Substitutions in a nanobody against a Microcystis protein

The target is the Immunity protein 40 domain-containing protein from Microcystis, possibly a single domain of it.

Target sequence: MLKEQQLFDLYSSYGFTQGEELYLPISHSLNFLQDCQQNELAIIGIEGFIYENGEIIPQLDLIADFSSISTSDWQNYQNICNSAAKNFLLSVNIKDKSMVFNFVILSRYEWENSIYSRFK

Starting nanobody, numbered sequentially along the chain: QVQLQESGGGLVQAGGSLRLSCAASGNIISRATAGWYRQAPGKEREFVAGIFSNGGTAYADSVKGRFTISRDNAKNTVYLQMNSLKPEDTAVYYCAVRYIQFGGGPKLLEYWGQGTQVTVSS

Predicted starting complex, target first:
């Protein structure tokens, strides 16, 4: 099972990092999501950007916020969050090859100690 | 930087009521998941009640039917109405909020208040 940092390190060559943030094109974002599902990680937020001339430009219409999702069971929580993330990514109309995505991830351990796990 | 300020704690007789407030220093309550936790001496901190940004709520079994969480987005404040109080409810009550800040790389942010004492006498 890969920790979040190990997964970020694995994907760093398929996109880029700026600071400690990983940015991925859509095709690698879908693979990243699948790996999150296999490693007890839930995607709870996505932000899309245009990467041009060394600038990372936020796109306000490319935001997904799953922070309202709550369950009492990790497997159900992970499945709901990651399915929503997949549906969001598949709905994006990729007309600009410079689109990249950044993710907020919650591990099972972080979930267990958060208010997200406490809502029954 | 968000700061949370709890208020409304105090001493109350069993069967009484208290209303706790948690005021946030930023305009964030409407988009945050907010919750109340409590910690009695010698015990671990435990979840009491929570409210999501979409209005969904949840309660610990020990407080269901007695406590109600709510919020006022205009006042940027979360409330905990505590009715039918029992000595077992005696604890320091903490407010916490969690939200994702977007715009230039999403960040999961979490803030806790300093706590307010609730003491329920028999």

All structures and binding effects described here are computed predictions, and none comes from a laboratory measurement.

What happens with F102N, which replaces a CDR3 ring lying against target E47, I63 and D65? Compared with the starting nanobody, which serves as the template until a variant surpasses it, the predicted effect is strongly negative. The variant cannot be placed reliably on the target. A small polar amide probably cannot replace the broad nonpolar face of phenylalanine.

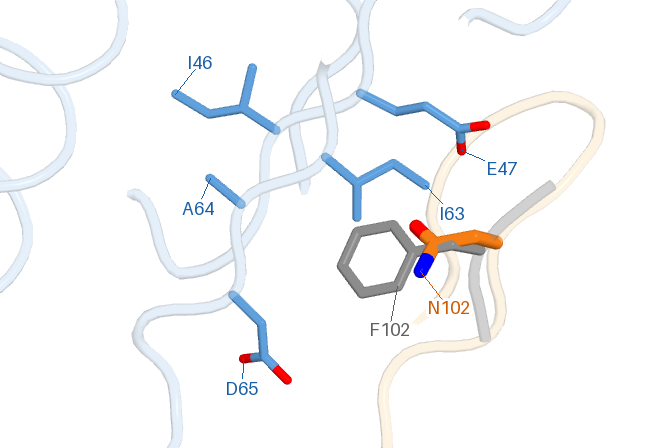
F102N is shown with the old side chain in gray, the new one in orange, and target I46, E47, I63, A64 and D65 in blue. These views use one predicted model apiece and draw its polar contacts as dashes; some don't hold up in repeat predictions, and the text doesn't count them.

How does S53P+G105P fare, when S53 in CDR2 hydrogen-bonds to target S68 and the backbone of G105 in CDR3 bonds to target E47? The predicted effect is large and positive, and this variant becomes the template. Both bonds give way to packing, with P53 against target S68 and P105 against target E21. Proline restricts the backbone and may hold the loops in a suitable shape, though this trial does not separate the two substitutions.

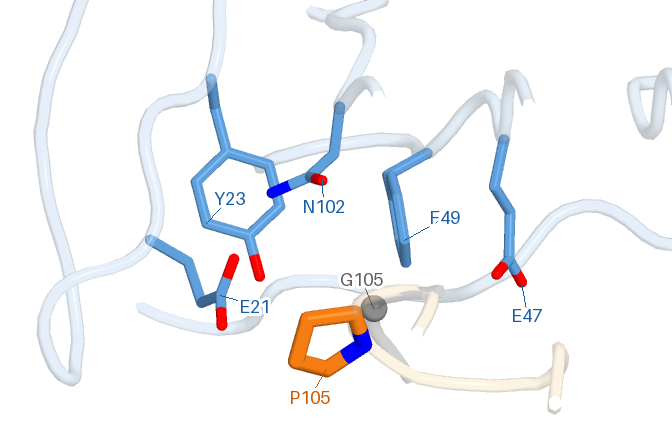
G105P is shown with target E21, Y23, E47, F49 and N102.

What comes of N54Q+G104A+P105R? In the template, N54 in CDR2 grazes target S68, while in CDR3 the G104 backbone bonds to target E47 and P105 meets target E21. The predicted effect is strongly negative, and no dependable binding arrangement emerges. Replacing both a glycine and a proline may upset the CDR3 turn, but no single substitution can be blamed.

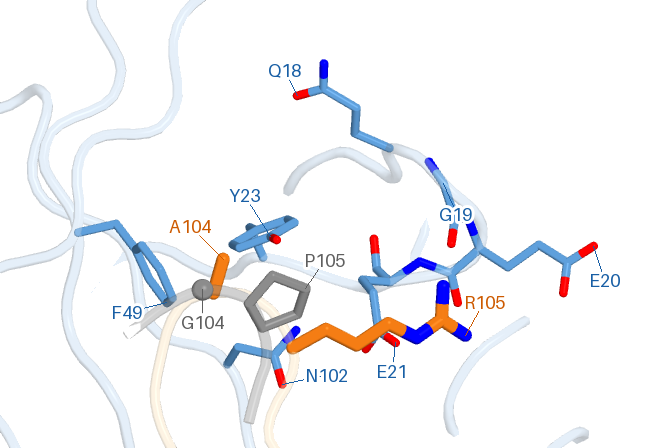
P105R and G104A are laid onto the template's pose, beside target Q18, G19, E20, E21, Y23, F49 and N102.

What does P105E do alone, replacing the proline that rests on target E21? Its predicted effect is strongly negative, leaving the nanobody's placement uncertain. Glutamate would bring negative charge near target E21 and E47 while freeing the backbone, and either change could be costly.

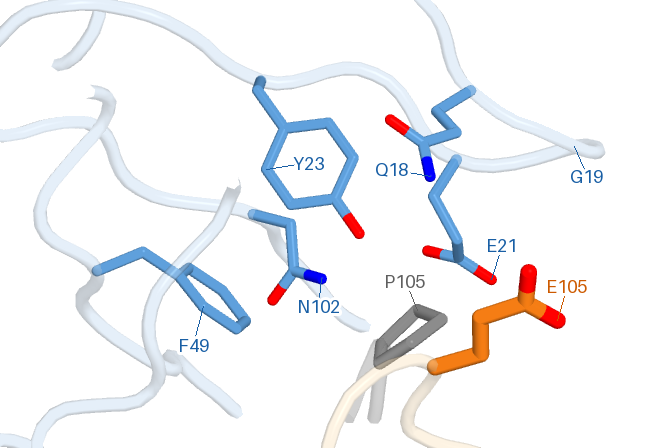
P105E is shown with target Q18, G19, E21, Y23, F49 and N102.

What about P53E+L108W, where P53 touches target S68 and L108 in CDR3 lies against target I44? This trial has a large negative predicted effect. E53 hydrogen-bonds to target S68, and W108 meets target L106 and Y116, hydrogen-bonding to the latter. These reasonable-looking contacts do not explain the decline, which may reflect the loss of proline's stiffness or of leucine's fit against target I44.

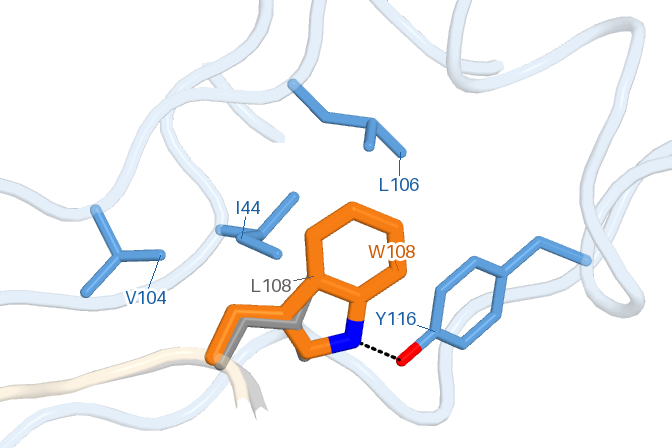
L108W is shown with target I44, V104, L106 and Y116.

How does the template respond to F52L+P105G? The F52 ring in CDR2 spans target S68, S70 and Y116, and P105 sits against target E21. The predicted effect is positive, so both substitutions enter the template. L52 contacts target F119, and the G105 backbone regains its bond to target E47. Elsewhere, binder T33 reaches target Y116 and binder I100 leaves target S67. Leucine may fit better beside the target's aromatic residues, although its contribution is mixed here with that of glycine.

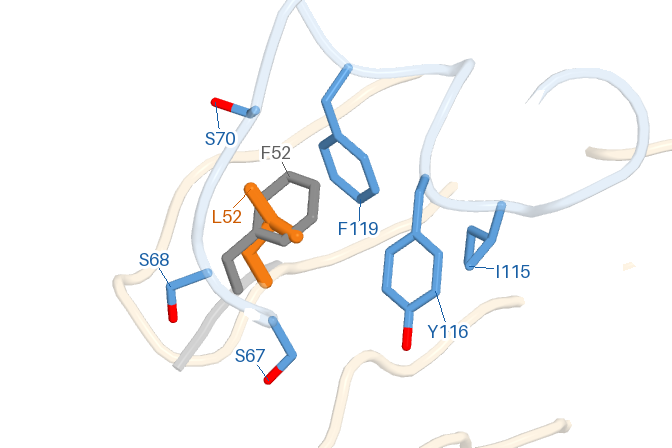
F52L is shown with target S67, S68, S70, I115, Y116 and F119.

What follows from T33S+P53Y, with T33 in CDR1 nestled against target I115, Y116 and F119, and P53 beside target S68? The predicted effect is strongly negative. S33 keeps only target I115, while Y53 still meets target S68. Binder F47, in the framework, loses target I115, although L52 gains target Y116 and I100 regains target S67. Removing threonine's methyl group plausibly loosens the nonpolar packing, and losing the proline may add to the cost.

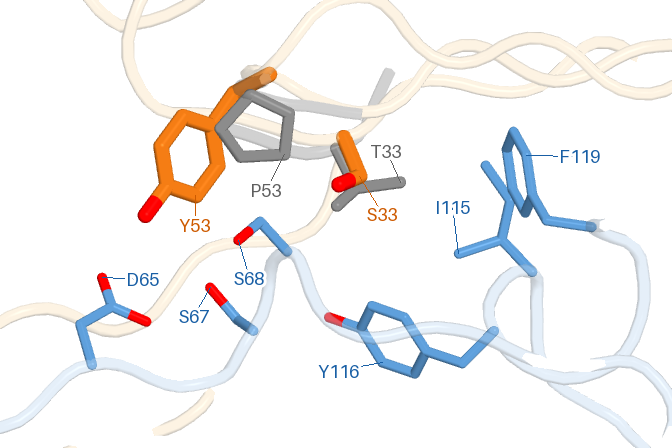
T33S and P53Y are shown with target D65, S67, S68, I115, Y116 and F119.

Where does G50Y+L52I+L108I lead? In CDR2, G50 brushes target I115 and F119 and L52 leans on target F119, while L108 in CDR3 contacts target I44. The predicted effect is large and negative. The nanobody shifts, leaving Y50 only skimming target S68, S70 and F119, and I52 skimming target S68. I108 meets target I44 and Y116, but binder T33, F47 and N54 lose target Y116, I115 and S68, respectively. A tyrosine may be too bulky for glycine's place, though the isoleucines could also contribute.

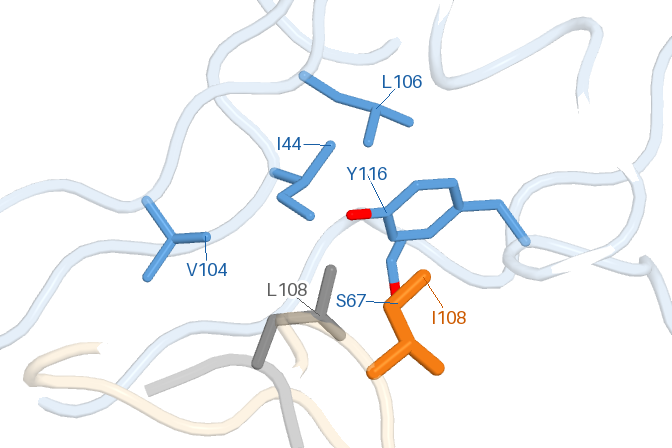
L108I is shown with target I44, S67, V104, L106 and Y116.

What is the result of I100D+K107Y in CDR3, where I100 rests on target I44 and K107 lightly touches target E21 and V104? The predicted effect is strongly negative, with no trustworthy complex from which to read new contacts. Putting a charged aspartate against a nonpolar isoleucine is a plausible cause, but the tyrosine's part is unknown.

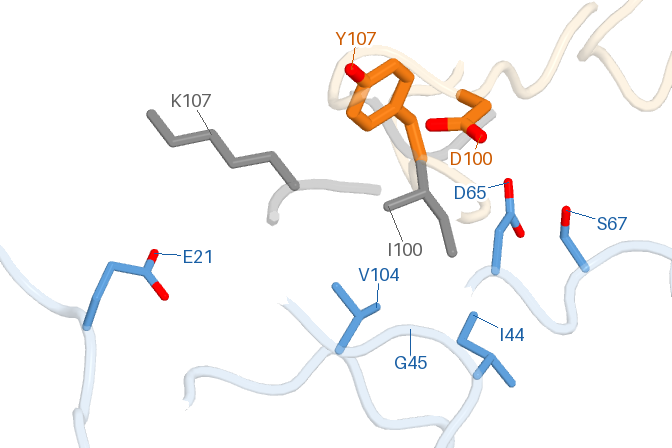
I100D and K107Y are laid onto the template's pose, beside target E21, I44, G45, D65, S67 and V104.

How does A58W+R98F turn out, given that A58 in CDR2 contacts target R118 and F119, and R98 in CDR3 lies along target Y116? The pair has a strongly negative predicted effect. W58 retains only target F119, and F98 meets target I115. Binder I100 regains target S67, but F47 loses target I115 and R118, and L52 loses target F119. The new rings may keep neighboring binder residues from settling against the target's C-terminal helix.

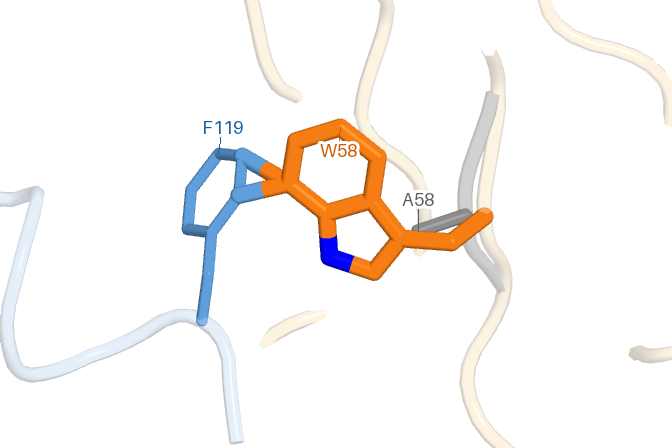
A58W is shown beside target F119, with the old binder laid onto the new pose.

What does G105P do by itself, now that the binder carries L52 and its G105 backbone bonds to target E47? The predicted effect is positive, and proline returns to the template. P105 trades that bond for contact with target E21, and binder I100 gains target V104. A stiffer turn seems to be worth more than the hydrogen bond. Because this design differs from the earlier S53P+G105P template only by F52L, the gain between those two belongs to the leucine.

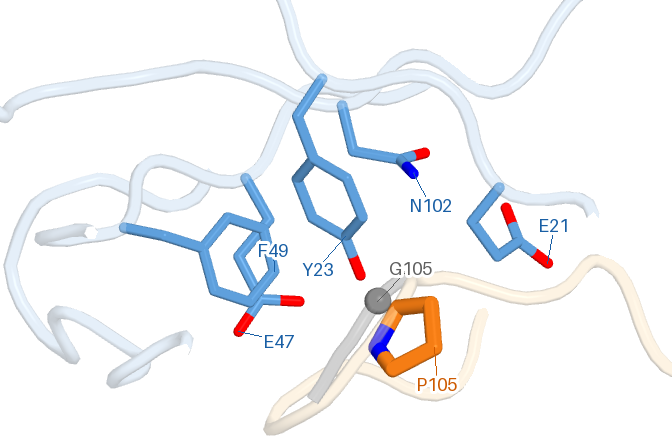
G105P is shown among target E21, Y23, E47, F49 and N102.

What if L108K puts a lysine where leucine touches target I44? The predicted effect is about neutral, and the template keeps leucine. K108 lies against target I44 and V104, hydrogen-bonds to the backbone of target I105 and forms a salt bridge with target E110. Its carbon chain probably stands in for leucine, while the polar contacts may only repay the cost of drawing a charge away from water.

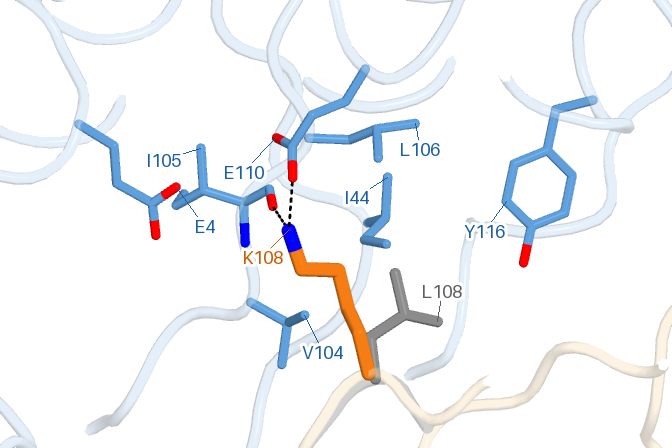
L108K is shown with target E4, I44, V104, I105, L106, E110 and Y116.

How does T33P+A34V+R98K compare? In CDR1, T33 contacts target I115, Y116 and F119 and A34 grazes target I115, while R98 in CDR3 now meets target I115 and Y116. The predicted effect is positive, and all three join the template. P33 keeps threonine's partners and adds target S68, K98 adds target S114, and V34 still only grazes target I115. Binder L52 also reaches target I69. Together, the substitutions may seat the nanobody more snugly against the helix and the nearby loop.

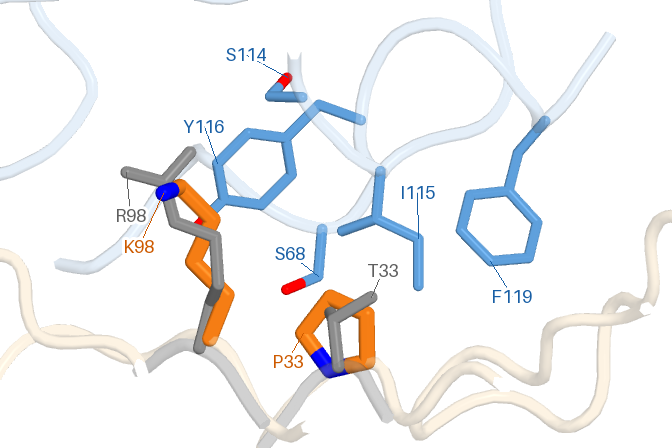
T33P and R98K are shown with target S68, S114, I115, Y116 and F119.

What happens when P33T restores threonine in place of the proline touching target S68, I115, Y116 and F119? The predicted effect is roughly neutral, so the template retains proline. T33 holds all those partners except target S68, while binder L52 loses target I69 and K98 loses target I115. The preceding gain therefore probably owes more to A34V, R98K or both than to the proline.

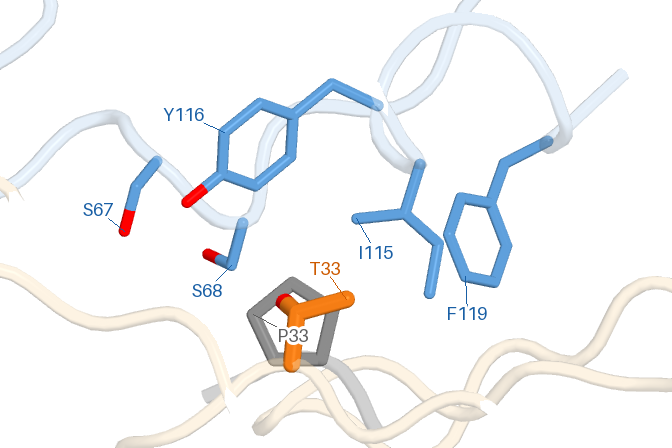
P33T is shown with target S67, S68, I115, Y116 and F119.

What does P106W do at a CDR3 position that sits against target E47, N102 and V104? The predicted effect is negative, and the template stands. W106 merely brushes target E21, while binder K107 meets target E21 and V104 and forms a salt bridge with target E47. Binder F102 loses target A64, G104 loses its bond to target E47, and P105 leaves target E21. Tryptophan seems too large for proline's place, rearranging the loop at a cost the salt bridge does not cover.

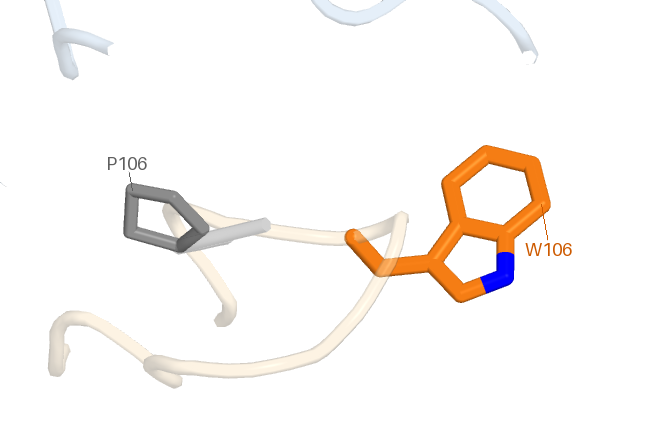
P106W is shown with the old binder laid onto the new pose and no target residue near enough to draw.

The best design overall carries T33P+A34V+F52L+S53P+R98K+G105P. Relative to the starting nanobody the predicted effect is strongly positive, and the interface is modelled with confidence.

Its sequence is: QVQLQESGGGLVQAGGSLRLSCAASGNIISRAPVGWYRQAPGKEREFVAGILPNGGTAYADSVKGRFTISRDNAKNTVYLQMNSLKPEDTAVYYCAVKYIQFGGPPKLLEYWGQGTQVTVSS

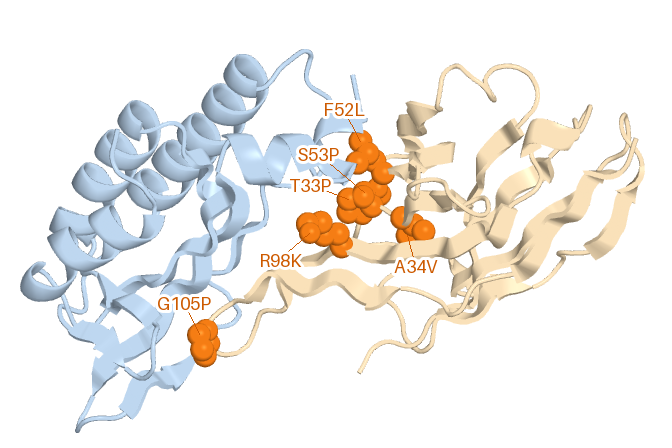
The whole final complex shows the target in pale blue and the binder in pale orange, with side chains that differ from the start as orange spheres.

What, then, does this target want from a binder? Along the target's strands, the predictions favor a CDR3 with nonpolar side chains around a compact turn. The aromatic F102 covers target E47 and I63 to D65, the backbones of G103 and G104 bond to target E47, and P105 and P106 continue the contact across target E21, N102 and V104. Binder I100 and L108 cover target I44, with lysine serving about as well at 108.

Around target I115, Y116, R118 and F119 and the loop at target S68, the predictions favor mostly modest side chains: proline or threonine at binder position 33, leucine over phenylalanine at 52, and small residues retained at 50 and 58, alongside framework F47. Binder P53, V34 and K98 are supported only as parts of combinations.

The predictions argue most directly against asparagine at binder position 102, glutamate at 105 and tryptophan at 106. Combined substitutions also suggest caution with a charge at 100 and with new aromatic rings at 50, 53, 58, 98 or 108. Throughout, close fit and a well-held loop shape appear to matter more for predicted binding than added hydrogen bonds or salt bridges.